# Designing a nanobody against an Asanoa GNAT acetyltransferase

An isoleucine on one of the target's strands sits in the middle of this site, offering both a branched hydrophobic side chain and a backbone open to hydrogen bonding. The target is a GNAT family acetyltransferase from Asanoa, possibly just one domain of it, and the binder is a 122-residue nanobody.

Target sequence: MLALSDVLGGERAAFYRRRMKHQGTVRTAWEGNDLVGVVYVTWEPALEASVRENLPGVPLVHKLHVVPQCRGRGWGAELVRDAENLEEVQLAGTLAAGVDLDNEAAVGFWERLGYREWEYGVVETVKELDKPDGTLEIVPDKCRIFSKVFDSASRA

Starting nanobody: QVQLVESGGGLVQAGGSLRLSCAASGSTSGIFYMGWYRQAPGKQRELVAVILRDGGTLYADSVEGRSTISSDNAKNTVYLQLSSLKPEDTAVYYCNAAQRNPDNPDSYDPYWGQGTQVTVSS

This is the structural model for those sequences.
């Protein structure tokens, strides 16, 4: 198994390891033998009721991360494009992501990839805080939802 | 201004089950989620399960598949059903809630109960 702790730090790696047991997949980007980025994509029902109701069956991108020394080189976009090509995402015809309220750089990133903010406003959610001692804490959070609808099913 | 009262703890044999309850009272408007943490002797408090007002749930890996969190929003009460209990589940279980601050809607006030002891004998 990939040693995520060595690259991501123990706190961040714990999130991705938990998700390997759910209906979804962890995708990774590599430059040679060096891990440069990770993303979790899920197709299980969303935690937030408004998302389940308004984007039923739509896969969700979680915790897209590019290691700091590799940022600004397009790896985030490559990870999203890889996620868009997943069979489960192609079958759904739509992919969505949550963006923190005050993260304008992330808004720009998703918009440049063709994602648009949904019409239903801000979603109240929770953030998982993986602490250095290995414990998990939940705190309130809010996010904006961005989604992208793909072309017809004739795409492969 | 929110009081959380836990109940349902006690002594149980390994393999058994317990149902914990937490009732919220006082000024409960704006409670966004309620949940459970636990603290075993000599360990830090850790998440067990959380349920959002709108029904979404999260579980710690250590209890996933062995626990169910549910709510009765009319009574401002949440329940944690624990099954297939193990000695390592022995801990004080604390109810937790987060309430939206009406004067600052981007912030939340946390509340904690007094705790209820769960002891699982081998």
């Amino acid at each position: 198994m990939l040693a995520l702790s060595d690259v991501l730090g123990g706190e961040r790696a714990a999130f991705y390891r938990r998700r390997m047991k759910h209906q979804g997949t962890v995708r990774t980007a590599w430059e040679g033998n060096d891990l440069v980025g990770v993303v979790y994509v899920t197709w299980e029902p969303a935690l937030e009721a408004s998302v389940r109701e308004n984007l039923p069956g739509v896969p969700l991108v979680h915790k897209l991360h590019v290691v700091p020394q590799c940022r600004g080189r397009g790896w985030g976009a490559e990870l999203v494009r890889d996620a868009e090509n997943l069979e489960e995402v192609q079958l759904a015809g739509t992919l969505a992501a949550g963006v923190d309220l005050d993260n304008e750089a992330a808004v720009g990133f998703w918009e440049r990839l063709g994602y648009r903010e949904w019409e239903y406003g801000v979603v109240e959610t929770v953030k998982e805080l993986d602490k250095p001692d290995g414990t998990l804490e939940i705190v309130p959070d809010k996010c904006r939802i961005f989604s992208k609808v793909f072309d017809s099913a004739s795409r492969a | 201004q929110v009081q959380l009262v836990e109940s349902g703890g006690g002594l149980v044999q390994a393999g058994g089950s317990l149902r914990l309850s937490c009732a919220a009272s006082g000024s409960t408007s704006g409670i966004f989620y309620m949940g459970w943490y636990r603290q075993a002797p000599g360990k830090q408090r850790e998440l067990v399960a959380v349920i959002l007002r709108d029904g979404g749930t999260l579980y710690a890996d250590s209890v996933e598949g062995r626990s169910t969190i549910s709510s009765d929003n009319a009574k401002n009460t949440v329940y944690l059903q624990l099954s297939s209990l193990k000695p390592e589940d022995t801990a004080v279980y604390y109810c937790n809630a987060a309430q939206r601050n009406p004067d600052n809607p981007d912030s939340y006030d946390p509340y904690w109960g007094q705790g209820t002891q769960v002891t699982v004998s081998s």

Numbering runs sequentially along each chain, without an antibody scheme. Every structure here, and every rise, fall or tie in binding, is a computed estimate rather than a measurement.

That isoleucine is target I138. Initially, binder Y33, L47, V50 and L58 pack against it, while binder Y33 and Y37 hydrogen-bond to its backbone. Nearby, CDR3 residues R100 and D106 form salt bridges with target E124 and K142, respectively. Each candidate is compared with the reference, the best design so far.

## Candidate 1: F32Y and P105V

With F32Y and P105V, computed binding goes down. In the reference, F32 in CDR1 lies against target E124, T125 and P140, and the backbone of P105 in CDR3 hydrogen-bonds to target K142. Tyrosine adds a hydroxyl and valine frees the backbone, but the pose is too uncertain to blame either.

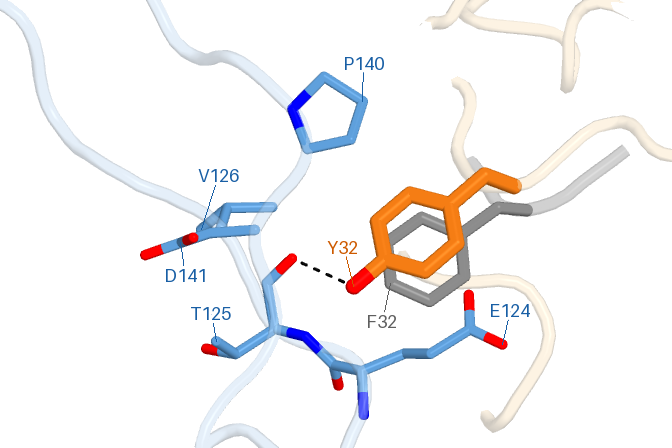
F32Y near target E124, T125 and P140, with the old side chain gray, the new one orange and target residues blue. Throughout, dashed lines are the polar contacts of just the one model drawn; the text counts only contacts that most of the models share.

## Candidate 2: L58F and R100T

L58F and R100T lower computed binding. L58 in CDR2 normally rests on target I138, and phenylalanine needs more room. Threonine cannot reproduce R100's salt bridge to target E124. Either could matter, and no dependable pose emerges.

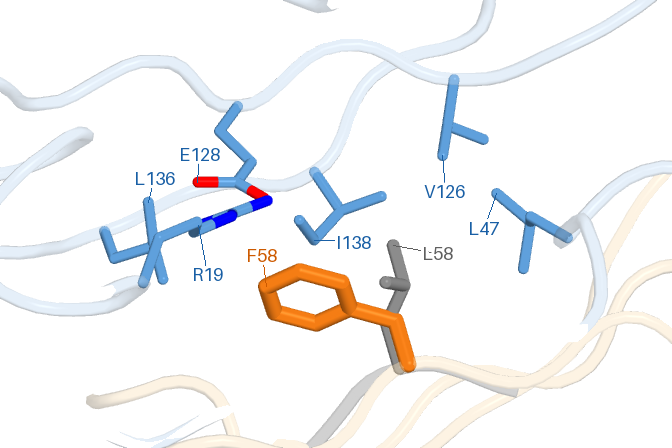
L58F near target V126, E128, L136 and I138.

## Candidate 3: L58I and R100F

Computed binding also drops with L58I and R100F. Isoleucine keeps the hydrophobic character facing target I138, while phenylalanine removes the charge facing target E124. Losing that charge is a plausible cause, though the new contacts are unresolved.

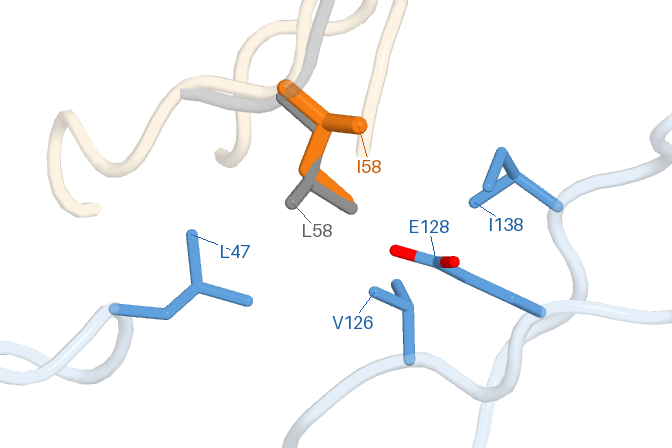
L58I near target V126, E128 and I138.

## Candidate 4: L58S and R100N

L58S with R100N sends computed binding far down. Serine offers little to cover target I138, and neutral asparagine cannot form a salt bridge with target E124. The combined loss may explain the size of the drop, but there is no reliable structure to check.

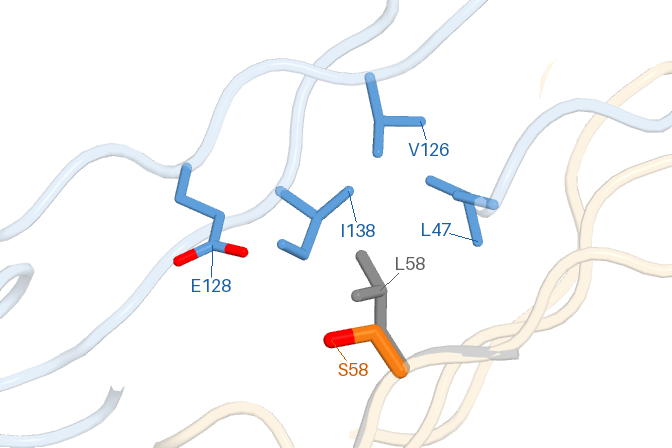
L58S, laid onto the reference pose, near target V126, E128 and I138.

## Candidate 5: F32Y and L58V

For F32Y and L58V, computed binding falls sharply and the pose is uncertain. Valine shortens the side chain reaching target I138, and tyrosine adds polarity beside target P140. R100 is untouched, so keeping it is not sufficient.

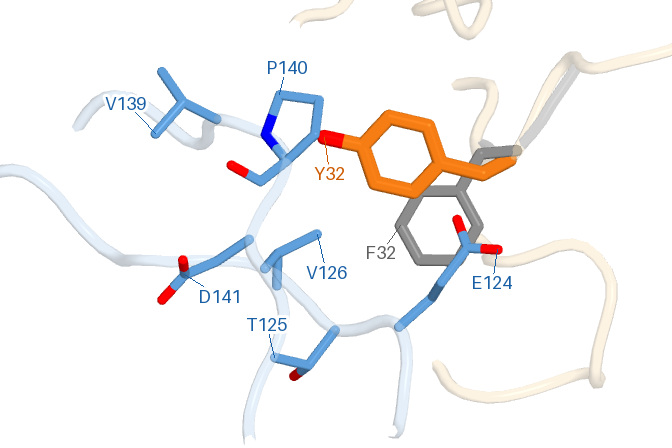
F32Y, laid onto the reference pose, near target E124, T125 and P140.

## Candidate 6: F32W and Y33M

F32W and Y33M raise computed binding, and this becomes the reference. W32 covers the same target residues as phenylalanine: E124, T125 and P140. M33 gives up tyrosine's hydrogen bond to the target I138 backbone, keeps packing on I138 and P140, and trades target V126 for V139. Framework Q44 also gains contact with target T135. A larger ring and a flexible hydrophobic neighbour may fit this surface well, though their contributions cannot be separated.

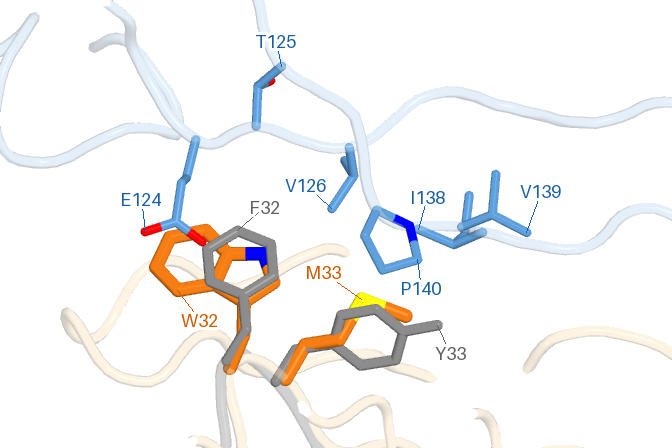
F32W and Y33M near target E124, T125, V126, I138, V139 and P140.

## Candidate 7: W32L and D54N

Computed binding goes down steeply with W32L and D54N. Leucine shrinks the side chain lying over target E124, T125 and P140. Asparagine removes the charge from D54, a CDR2 residue that hydrogen-bonds to the backbone of target A49. With no trustworthy pose, the cause stays open.

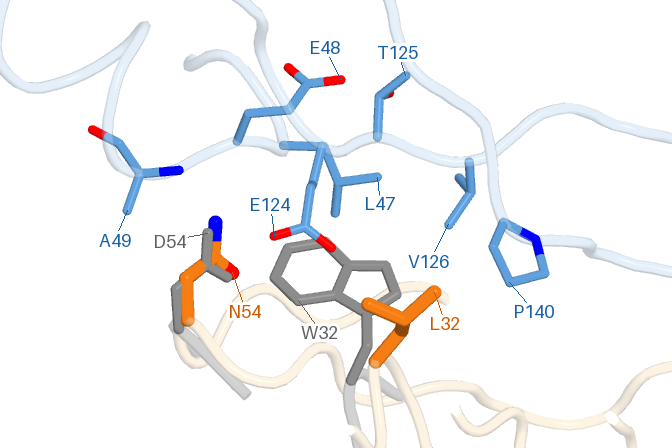
W32L and D54N, laid onto the reference pose, near target A49, E124, T125 and P140.

## Candidate 8: D54L and A98P

D54L and A98P leave computed binding about level, so the reference stays. L54 loses the hydrogen bond and only grazes target A49 and R52. P98 in CDR3 touches target P140 as alanine does, and M33 gains target V126. Both CDR3 salt bridges disappear, along with binder Y108's hydrogen bond to target E124. The tie suggests these polar contacts are dispensable in some settings.

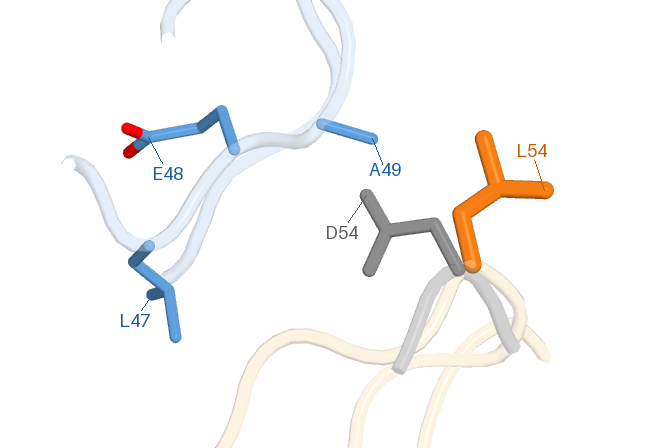
D54L near target L47, E48 and A49.

## Candidate 9: D54L and G56P

Pairing D54L with G56P brings computed binding far down, without a credible pose. G56 in CDR2 only brushes target L47 and R52. Since D54L is tolerated in candidate 8, suspicion falls on proline, which cannot adopt many of glycine's backbone shapes.

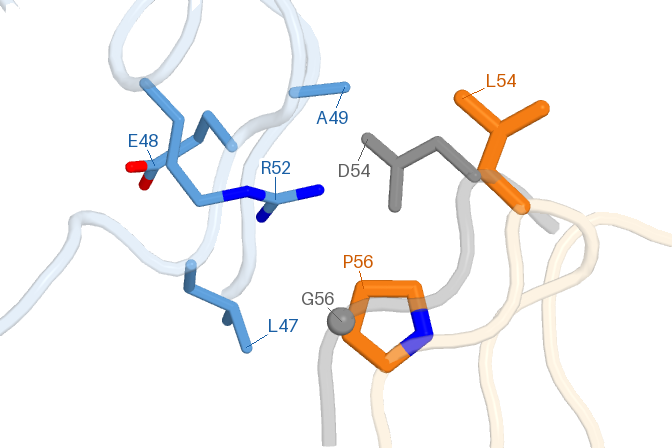
D54L and G56P near target L47, A49 and R52.

## Candidate 10: V50L and G56L

V50L and G56L cause a large fall in computed binding. V50 in CDR2 sits against target I138, and G56 lies beside target L47 and R52. Both edits add bulk, so crowding or loop strain is possible, but the complex is too poorly defined to tell.

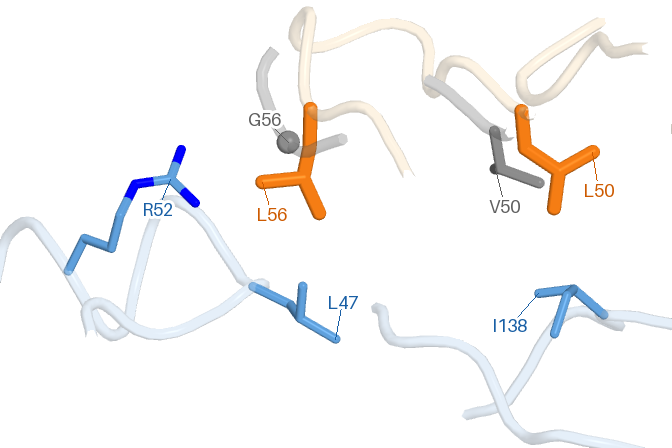
V50L and G56L near target L47, R52 and I138.

## Candidate 11: W32L and D106Y

With W32L and D106Y, computed binding goes up, and both carry forward. L32 keeps only target P140 from tryptophan's contacts. Y106 exchanges the salt bridge for packing against target K142 and L101. M33 gains target V126, while Y108 gains target V139 and loses its hydrogen bond to E124.

An aromatic ring suits leucine and the hydrocarbon stem of lysine, which may explain the gain, though Y106 is not tested alone. Evidently L32 can be accommodated, which points to D54N or the particular pairing in candidate 7.

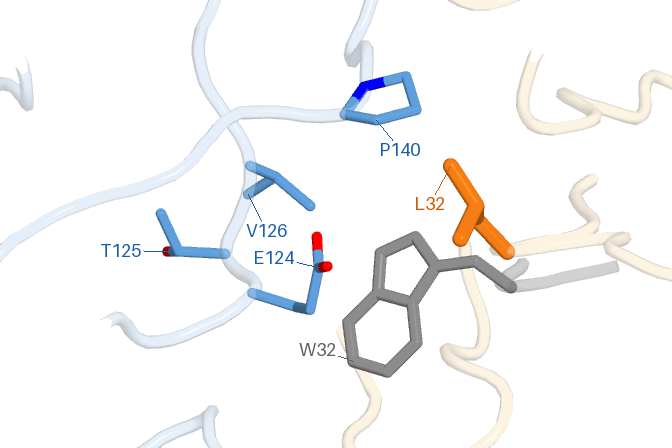
W32L near target E124, T125, V126 and P140.

## Candidate 12: G56F and P105T

Computed binding drops heavily with G56F and P105T. Both replaced residues make only glancing contact, G56 with target L47 and R52, and P105 with target K142. The new pose is unreliable, so contacts explain little. Glycine and proline may matter more for shaping their loops.

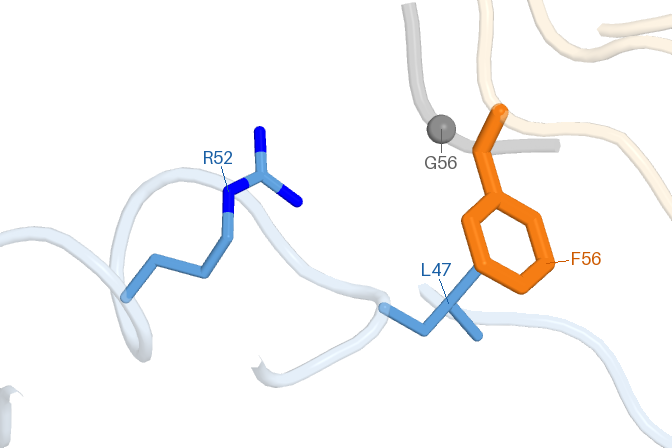
G56F near target L47 and R52.

## Candidate 13: M33Y and D54E

M33Y and D54E move computed binding up, giving a new reference. The restored Y33 packs on target V126, I138 and P140, dropping methionine's contact with V139. E54 stays against target A49 and adds a hydrogen bond from its own backbone to target R52.

Elsewhere, L32 reaches target E124, framework E46 meets target T135, and binder L47 forms a backbone-to-backbone hydrogen bond with target L136. An unfavorable approach between binder R100 and target K142, both positive, disappears. L58 leaves target I138 and Y108 leaves target V139. The gain may reflect a small reseating of the whole interface.

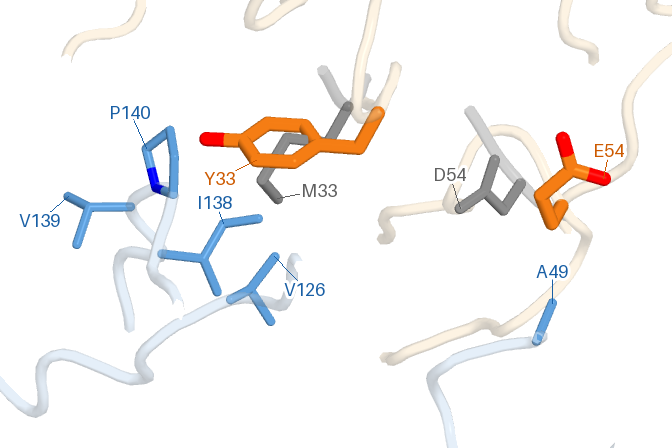
M33Y and D54E near target A49, V126, I138, V139 and P140.

## Candidate 14: V50D and P105I

V50D with P105I pushes computed binding far down. Aspartate puts a charge where valine meets target I138, which is probably costly. Isoleucine replaces a proline whose backbone hydrogen-bonds to target K142. No convincing pose is available to separate the effects.

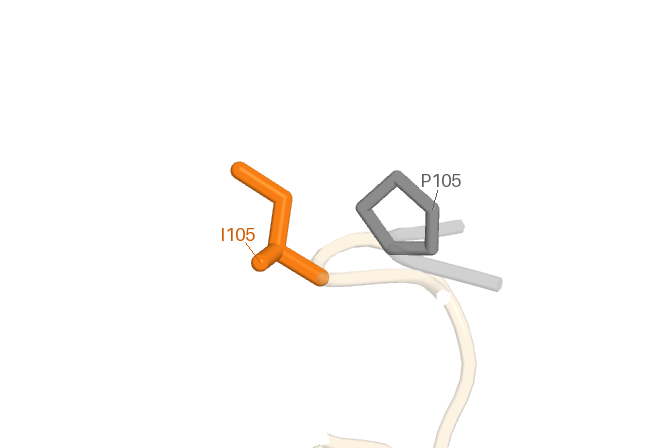
P105I, laid onto the reference pose, with no target residue close enough to draw.

## Candidate 15: T28I and R53N

Computed binding is essentially unchanged by T28I and R53N, and neither is kept. Position 28 in CDR1 and position 53 in CDR2 make no lasting target contact before or after, which fits the tie.

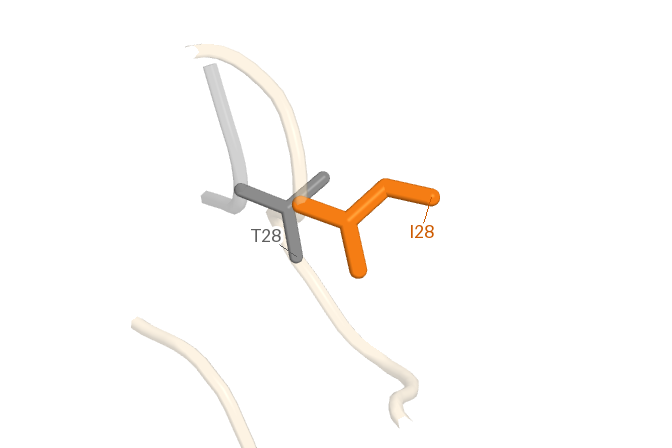
T28I, with no target residue close enough to draw.

## Candidate 16: R53N and S107E

R53N and S107E also hold computed binding about steady, so the reference stands. Neither the old nor the new residues engage the target consistently, and the shift toward negative charge has no evident effect.

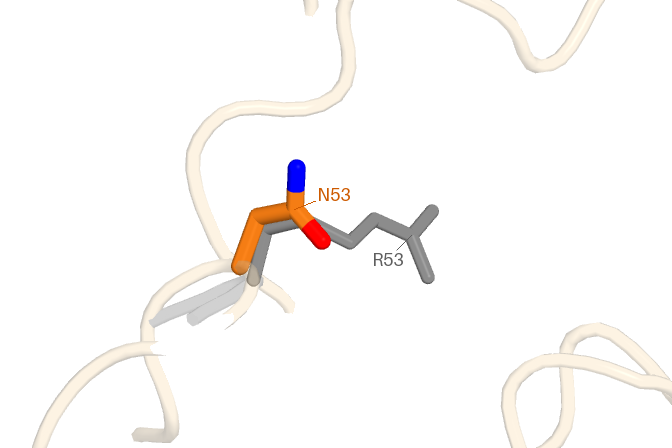
R53N, with no target residue close enough to draw.

## What this target wants

Candidate 13 is the best design overall, with a confidently modelled interface and predicted binding far above the start. Its net edits are F32L, D54E and D106Y.

Final nanobody: QVQLVESGGGLVQAGGSLRLSCAASGSTSGILYMGWYRQAPGKQRELVAVILREGGTLYADSVEGRSTISSDNAKNTVYLQLSSLKPEDTAVYYCNAAQRNPDNPYSYDPYWGQGTQVTVSS

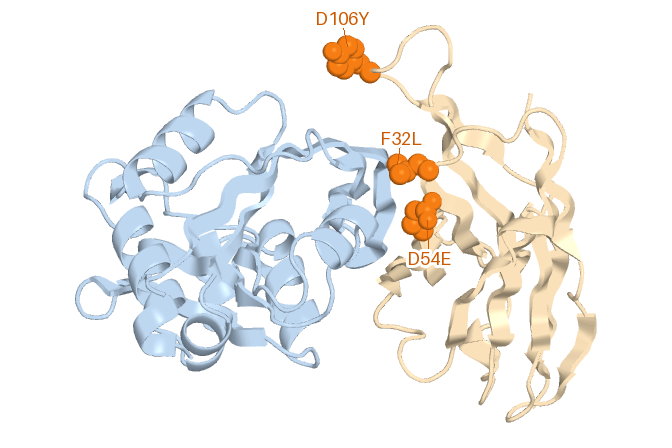
The final complex, with the target pale blue, the binder pale orange and side chains that differ from the start as orange spheres.

The predictions favor hydrophobic cover over target V126, I138 and P140, supplied by binder L32, Y33, L47 and V50. Tryptophan at 32 and methionine at 33 also appear in improved designs. Binder Y37 and L47 add hydrogen bonds to the target strand's backbone at I138 and L136.

Around that core, the favored arrangement has binder E54 against target A49 and R52, and an aromatic Y106 on target L101. Binder R100 and Y108 supply a positive charge and a hydrogen bond for target E124.

The predictions argue for keeping binder V50, G56, L58, R100 and P105, and for avoiding tyrosine at 32. Every candidate making such a change does worse, although each carries a second edit. In particular, be wary of charge or extra bulk at 50 and of replacing the loop glycine and proline. The edits tried at binder positions 28, 53 and 107 make little predicted difference.